Designing a nanobody against the archaeal DNA-binding protein ENK47_01025

The surface this nanobody covers on ENK47_01025, a DNA-binding protein from Archaea, consists of two helices and the loop between them. The helices present leucines among polar side chains, while the loop offers exposed backbone, a proline, a valine and a positively charged arginine.

The target sequence is: MSAADDQELEAIRKRKMAQLQMARQQEEVMKEEAQRIEAQKKAILRVVLTQEAKERLGRLKLGYPELAANIENQLIMLYQSGRLPGQVDDATLKKLLEQVQPKKREINIKRK

The starting nanobody is: EVQLVESGGGLVQPGRSLTLSCAASGFTSSIFRYGWYRQAPGKQRELVAAILIAQPFYADSVKGRFTISRDNAKNSIYLQMNSLRPEDTALYYCAALLNGGGTDYWGQGTQVTVSS

This is the structural model for those sequences.
Amino acid sequence: MSAADDQELEAIRKRKMAQLQMARQQEEVMKEEAQRIEAQKKAILRVVLTQEAKERLGRLKLGYPELAANIENQLIMLYQSGRLPGQVDDATLKKLLEQVQPKKREINIKRK
Amino acid sequence: EVQLVESGGGLVQPGRSLTLSCAASGFTSSIFRYGWYRQAPGKQRELVAAILIAQPFYADSVKGRFTISRDNAKNSIYLQMNSLRPEDTALYYCAALLNGGGTDYWGQGTQVTVSS
Repeated sequence: MSAADDQELEAIRKRKMAQLQMARQQEEVMKEEAQRIEAQKKAILRVVLTQEAKERLGRLKLGYPELAANIENQLIMLYQSGRLPGQVDDATLKKLLEQVQPKKREINIKRK
Repeated sequence: EVQLVESGGGLVQPGRSLTLSCAASGFTSSIFRYGWYRQAPGKQRELVAAILIAQPFYADSVKGRFTISRDNAKNSIYLQMNSLRPEDTALYYCAALLNGGGTDYWGQGTQVTVSS
């Protein structure tokens, strides 16, 4: 093996390590962006929901994450477009959840 | 077919009252939120009042003068407008946002004119 062949192999290894480093950095950036977006959504929900309503929605997320996400997304959209000038209370959220369920008898969790 | 039909607009003198109605028909899903909007000539459409289930929300400019209400049996919402002022003159629209929907359905509007 010549010295030229050893230098070429080292250059290939350095290029491959740089490519892996760049891919990891891209993944880190995308992960941080997703975390930032999620933090933004949580901040909006704190403004548009009373504390009790927010706690109820959090409990719903554990068992029915798609239903919770649908409600959250509609409230966020209303807030961002200036179409919700106030906080939704717990009684209203509870009744709203009863309305959006596909079939009321299929949801086994009763809320007080 | 989905329809929102407003009624109750008209010409009234300042200080008087008027009740707008909006009848909803043809919806296959429940309504997430109803709203009343208004648009004066040369201005952008603005939210006046909204109702989510039974909880009302009001723009600051109408707080204490306007009352939104809902009659689920008739699939209708109402806007009671008291102490009307010339600046309340506008085309008033009813809007409905369905559960899971992203955009409002709109009525054709009803004109409210407040002048001496």

All structures and binding outcomes here are computed predictions, and none comes from an experiment. Residues are numbered sequentially along each chain, without an antibody numbering scheme. Each mutation is made on the best design so far and compared with it.

With tyrosine in place of Gln55 in CDR2, the binder is predicted to bind far less tightly. Gln55 hydrogen bonds to the backbone of target Gln87 and Asp89 and to Thr92, while resting against Val88. The variant has no reliable bound pose, plausibly because a rigid ring cannot reproduce the bonds of a flexible amide. The starting design stays.

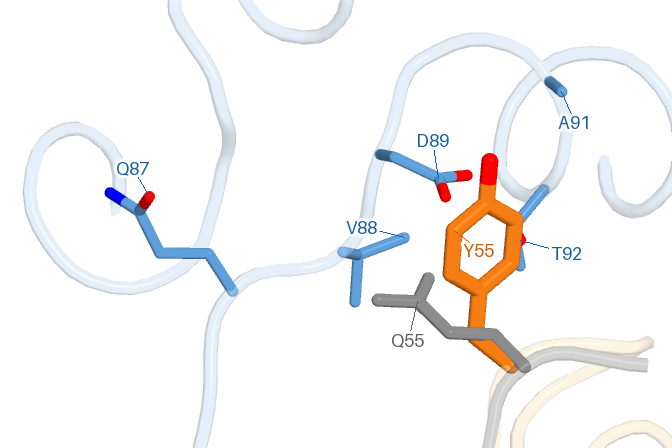
Tyrosine (orange) in place of Gln55 (gray), overlaid on the earlier pose, with target Gln87, Val88, Asp89 and Thr92 in blue. Throughout, dashed lines are the polar contacts of just the one model drawn; the discussion ignores those that don't recur across predictions.

Arginine in place of Gly100 in CDR3 may render the binder far less potent at binding, according to the prediction. The glycine backbone hydrogen bonds to target Gln74, and with arginine no convincing complex emerges. A long, charged side chain may be hard to accommodate beside the target's leucines.

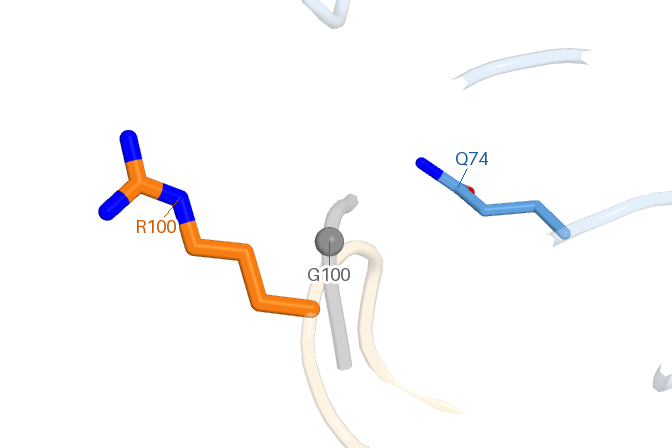
Arginine in place of Gly100, with target Gln74.

The variant with serine in place of Phe57 shows much poorer predicted binding. This CDR2 ring lies along the target loop from Leu84 through Val88. Serine is small and polar, so it probably leaves that stretch uncovered, and the binder can no longer be placed with confidence.

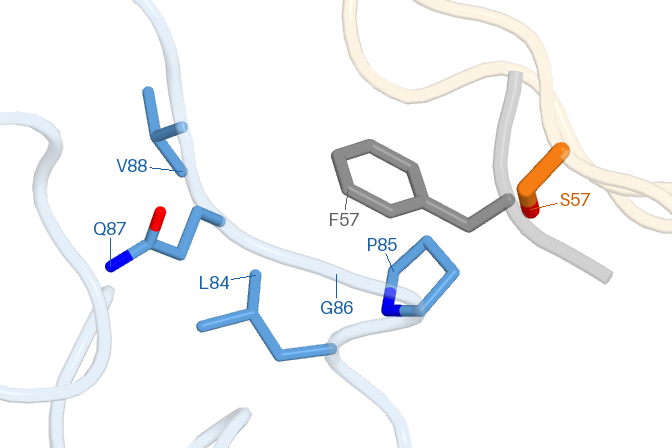
Serine in place of Phe57, with the target loop from Leu84 to Val88.

With glutamate in place of Phe32 in CDR1, the modelled binder appears to bind far less tightly. Phe32 sits against target Gln74, Leu75, Leu78 and Leu96, a largely greasy patch spanning both helices. Burying a carboxylate there would be costly, which could explain why the variant finds no dependable pose.

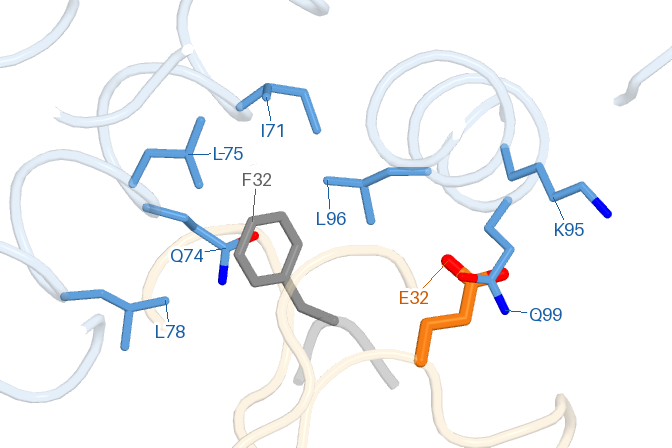
Glutamate in place of Phe32, overlaid on the earlier pose, with target Gln74, Leu75, Leu78 and Leu96.

Leucine in place of Gly100 is predicted to make the binder more potent at binding than the starting design. Where glycine offers a backbone hydrogen bond to target Gln74, leucine presses against Gln74, Leu78 and Leu96, and this added nonpolar contact is the likely benefit. The neighbours adjust too: binder Phe32 trades target Leu78 for Gln99, binder Arg33 gains contact with target Arg83, and binder Leu52 reaches target Leu96. Binder Gln55 stops packing against target Thr92 but keeps the hydrogen bond. This becomes the best design so far.

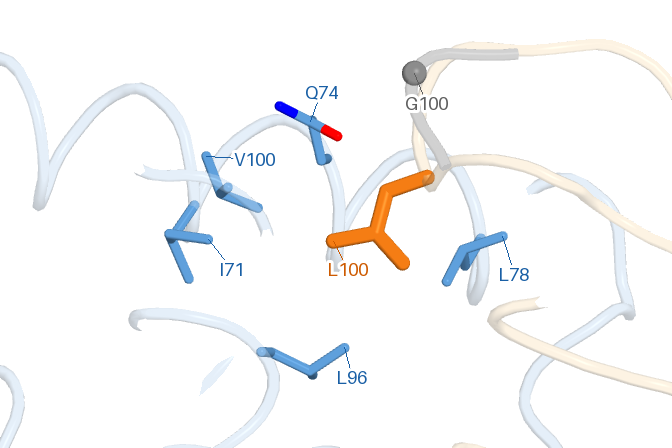
Leucine in place of Gly100, with the old binder overlaid on the new pose, near target Gln74, Leu78 and Leu96.

The variant with serine in place of Gly102 in CDR3 shows poorer computed binding. Gly102 only grazes target Arg83, and serine makes no consistent contact. Elsewhere, binder Phe32 loses target Gln99 and binder Phe57 loses target Val88. The local contacts explain little, though glycine may allow a loop shape that serine disfavors. Gly102 is kept.

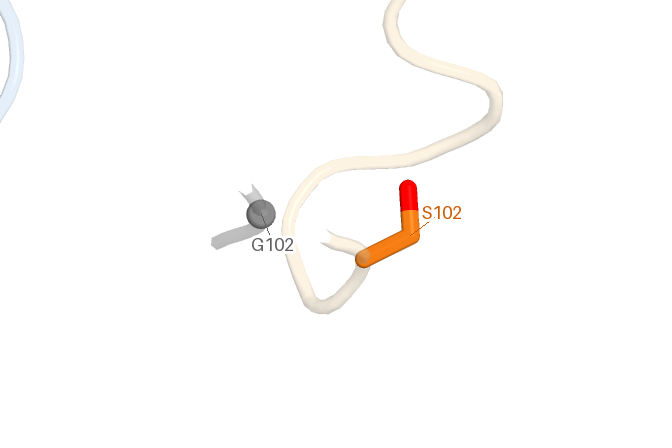
Serine in place of Gly102, with no target residue near enough to draw.

With proline in place of Leu100, the binder is expected to bind far less tightly. Leucine's contacts with target Gln74, Leu78 and Leu96 give way to an uncertain placement of the whole binder. Proline is nonpolar too, but its short reach and constrained backbone probably suit this spot poorly.

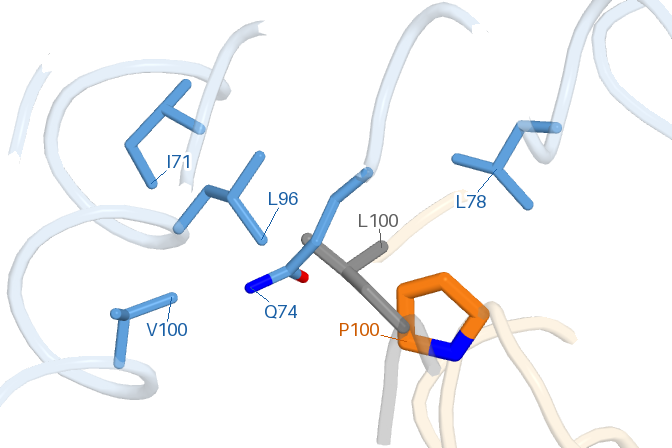
Proline in place of Leu100, with target Gln74, Leu78 and Leu96.

Glycine in place of Asp104 in CDR3 leaves the binder far less potent in predicted binding. Asp104 forms a salt bridge with target Arg83, which glycine cannot do, and no trustworthy pose remains. Pairing that positive charge seems important, although extra backbone flexibility could also contribute.

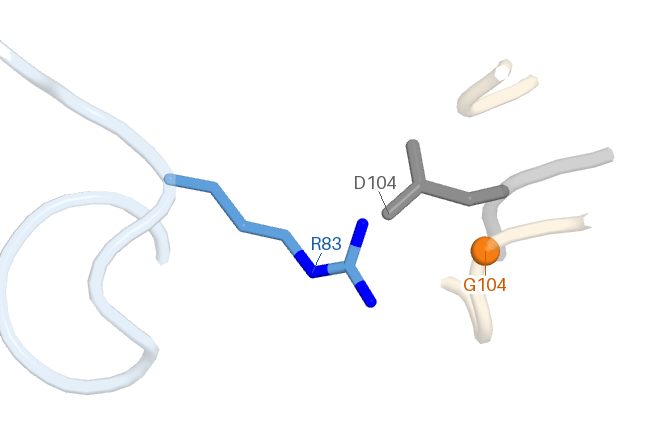
Glycine in place of Asp104, with target Arg83.

The variant with glutamine in place of Leu100 shows much poorer modelled binding and has no well-defined complex. Glutamine is roughly leucine's size, but it would bring a polar amide up against target Leu78 and Leu96. Together with the arginine and proline designs, this suggests that the position needs both hydrophobicity and a suitable shape.

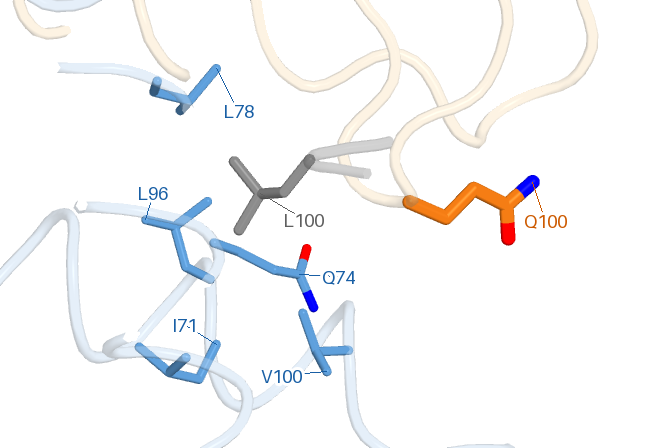
Glutamine in place of Leu100, overlaid on the earlier pose, with target Gln74, Leu78 and Leu96.

With histidine in place of Gln55, the binder appears in the prediction to bind far less tightly. Histidine can donate and accept hydrogen bonds, yet the variant does not settle on the target. Its ring presumably cannot meet target Gln87, Asp89 and Thr92 at the distances and angles that glutamine does.

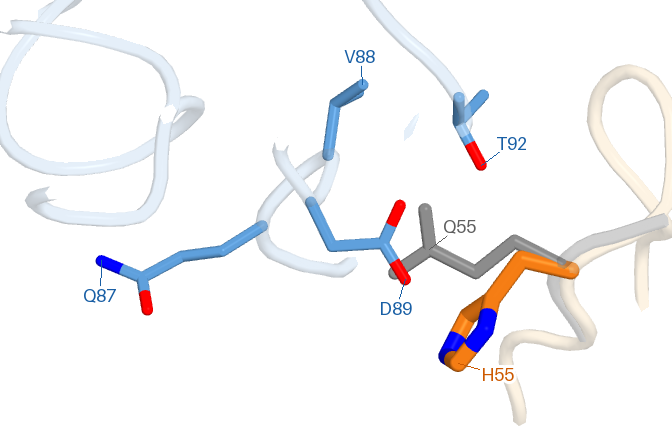
Histidine in place of Gln55, overlaid on the earlier pose, with target Gln87, Asp89 and Thr92.

Tryptophan in place of Leu97 in CDR3 is computed to make the binder far less potent at binding. In the best design so far, Leu97 only brushes target Leu78 and Arg83. Light contact need not mean spare room, however. The bulky indole may crowd the target or the binder's own loops, and it yields no credible pose.

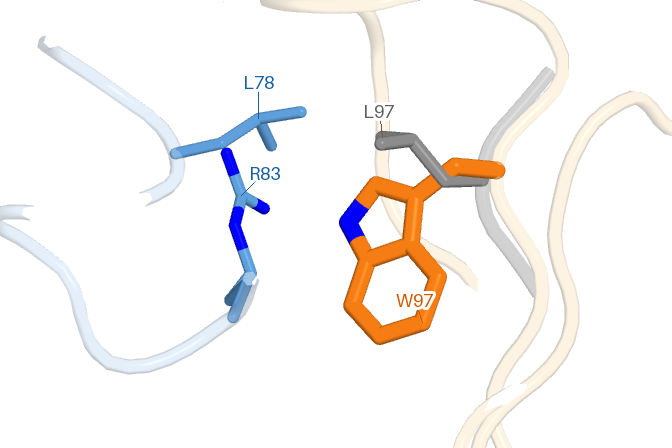
Tryptophan in place of Leu97, overlaid on the earlier pose, with target Leu78 and Arg83.

The variant with tyrosine in place of Leu52 in CDR2 shows far poorer predicted binding. Leu52 nestles against target Thr92 and Leu96, whereas the tyrosine design cannot be positioned reliably. A longer ring tipped with a hydroxyl is probably too much for the space beside this helix.

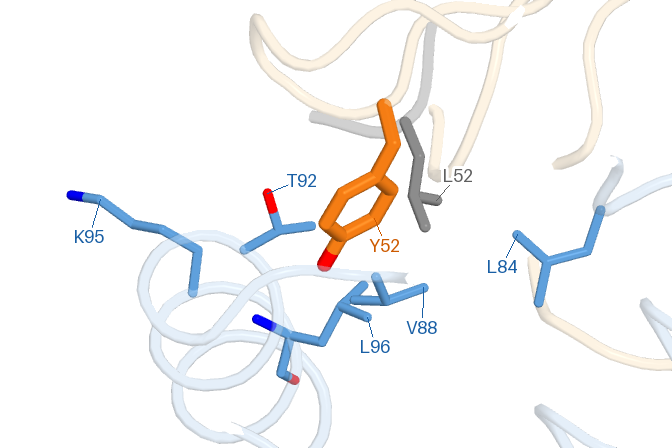
Tyrosine in place of Leu52, overlaid on the earlier pose, with target Val88, Thr92 and Leu96.

With proline in place of Ile53, the binder is predicted to hold the target much less tightly. Ile53 covers target Thr92, Lys95 and Leu96 along one helix face. Proline would likely cover less and could bend CDR2, and the resulting complex is too uncertain to interpret.

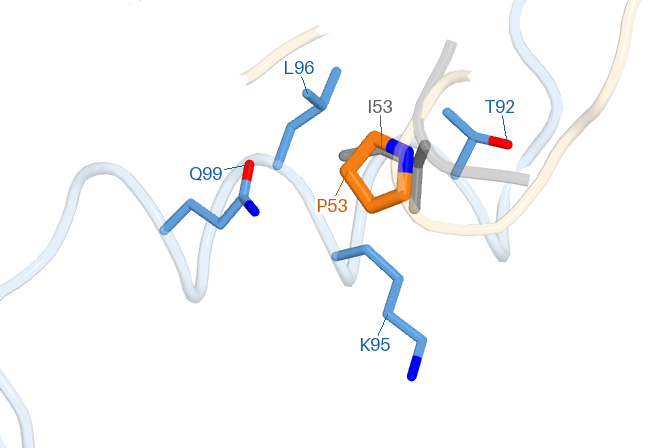
Proline in place of Ile53, with target Thr92, Lys95 and Leu96.

Leucine in place of Gln55 is expected to render the binder far less potent at binding. Leucine might still touch target Val88, but its side chain cannot hydrogen bond to Gln87, Asp89 or Thr92, and no clear pose results. As with tyrosine and histidine, the likely problem is the missing amide.

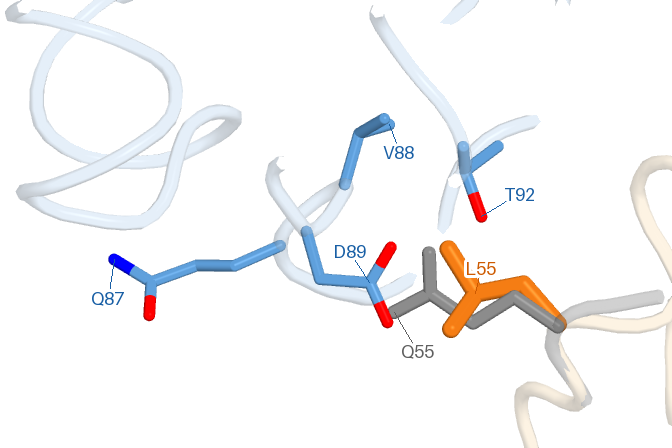
Leucine in place of Gln55, overlaid on the earlier pose, with target Gln87, Val88, Asp89 and Thr92.

The variant with glutamate in place of Phe32, now alongside Leu100, shows far poorer computed binding. In this background Phe32 touches target Leu96 and Gln99, and replacing it again leaves the binding mode unresolved. Even with the ring's contacts shifted, a charge seems unwelcome here.

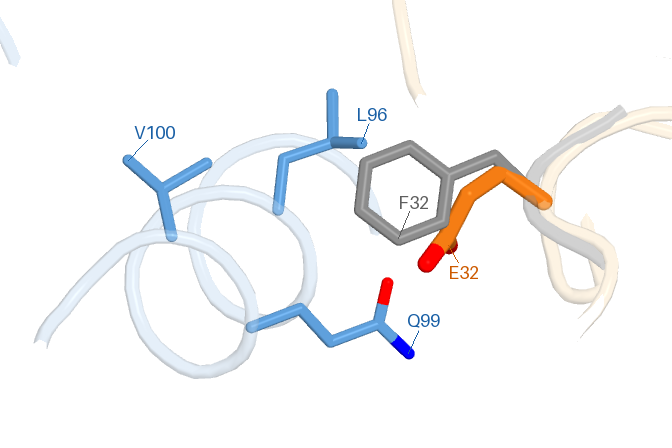
Glutamate in place of Phe32, with target Leu96, Gln99 and Val100.

With tryptophan in place of Arg33 in CDR1, the modelled binder appears to bind far more tightly. Both residues hydrogen bond to the backbone of target Arg83 and lie against that residue, so the contacts alone do not explain the gain. A reasonable inference is that tryptophan removes repulsion between two positive charges and offers an aromatic face, which often pairs well with arginine. The mutation is kept.

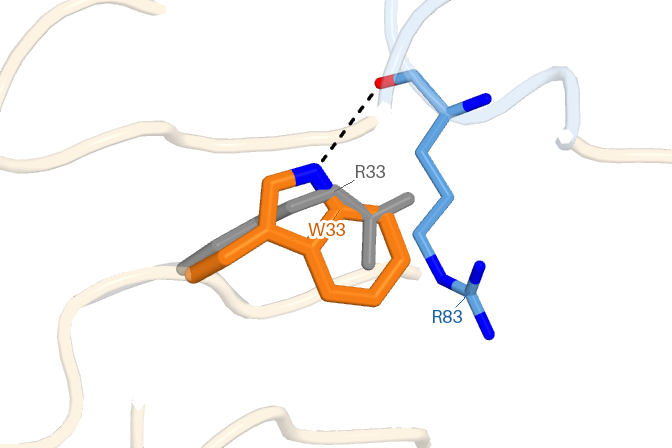
Tryptophan in place of Arg33, with target Arg83.

The best design overall carries leucine in place of Gly100 and tryptophan in place of Arg33. It is predicted to bind far better than the starting nanobody, with moderate confidence in the modelled interface.

Its sequence is: EVQLVESGGGLVQPGRSLTLSCAASGFTSSIFWYGWYRQAPGKQRELVAAILIAQPFYADSVKGRFTISRDNAKNSIYLQMNSLRPEDTALYYCAALLNLGGTDYWGQGTQVTVSS

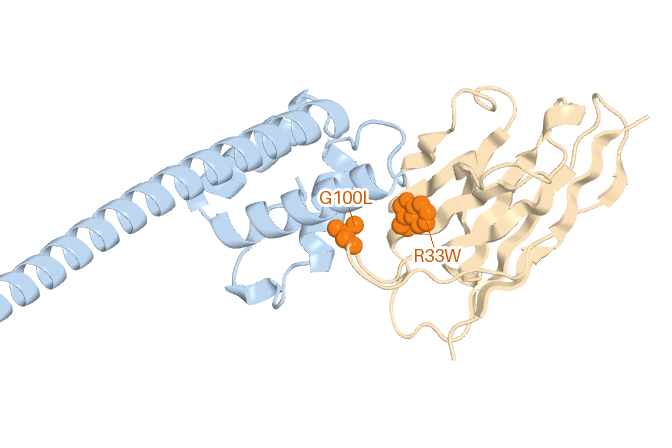
The whole final complex, with the target in pale blue, the binder in pale orange, and binder Trp33 and Leu100 as orange spheres.

On the target's helices, the predictions favor medium-sized aliphatic side chains: binder Leu52, Ile53 and Leu100 all converge on target Leu96. Along the target loop, they favor the amide of binder Gln55 for backbone hydrogen bonds and the ring of Phe57 for broad coverage. Around target Arg83, they favor an acid at binder position 104 and tryptophan over arginine at position 33.

The predictions argue against arginine or glutamine at binder position 100, proline at 53 or 100, larger rings at 52 or 97, and serine at 57 or 102. They also favor leaving Gln55 and Asp104 alone and keeping negative charge away from position 32, even though Phe32 is not among the final design's main contacts.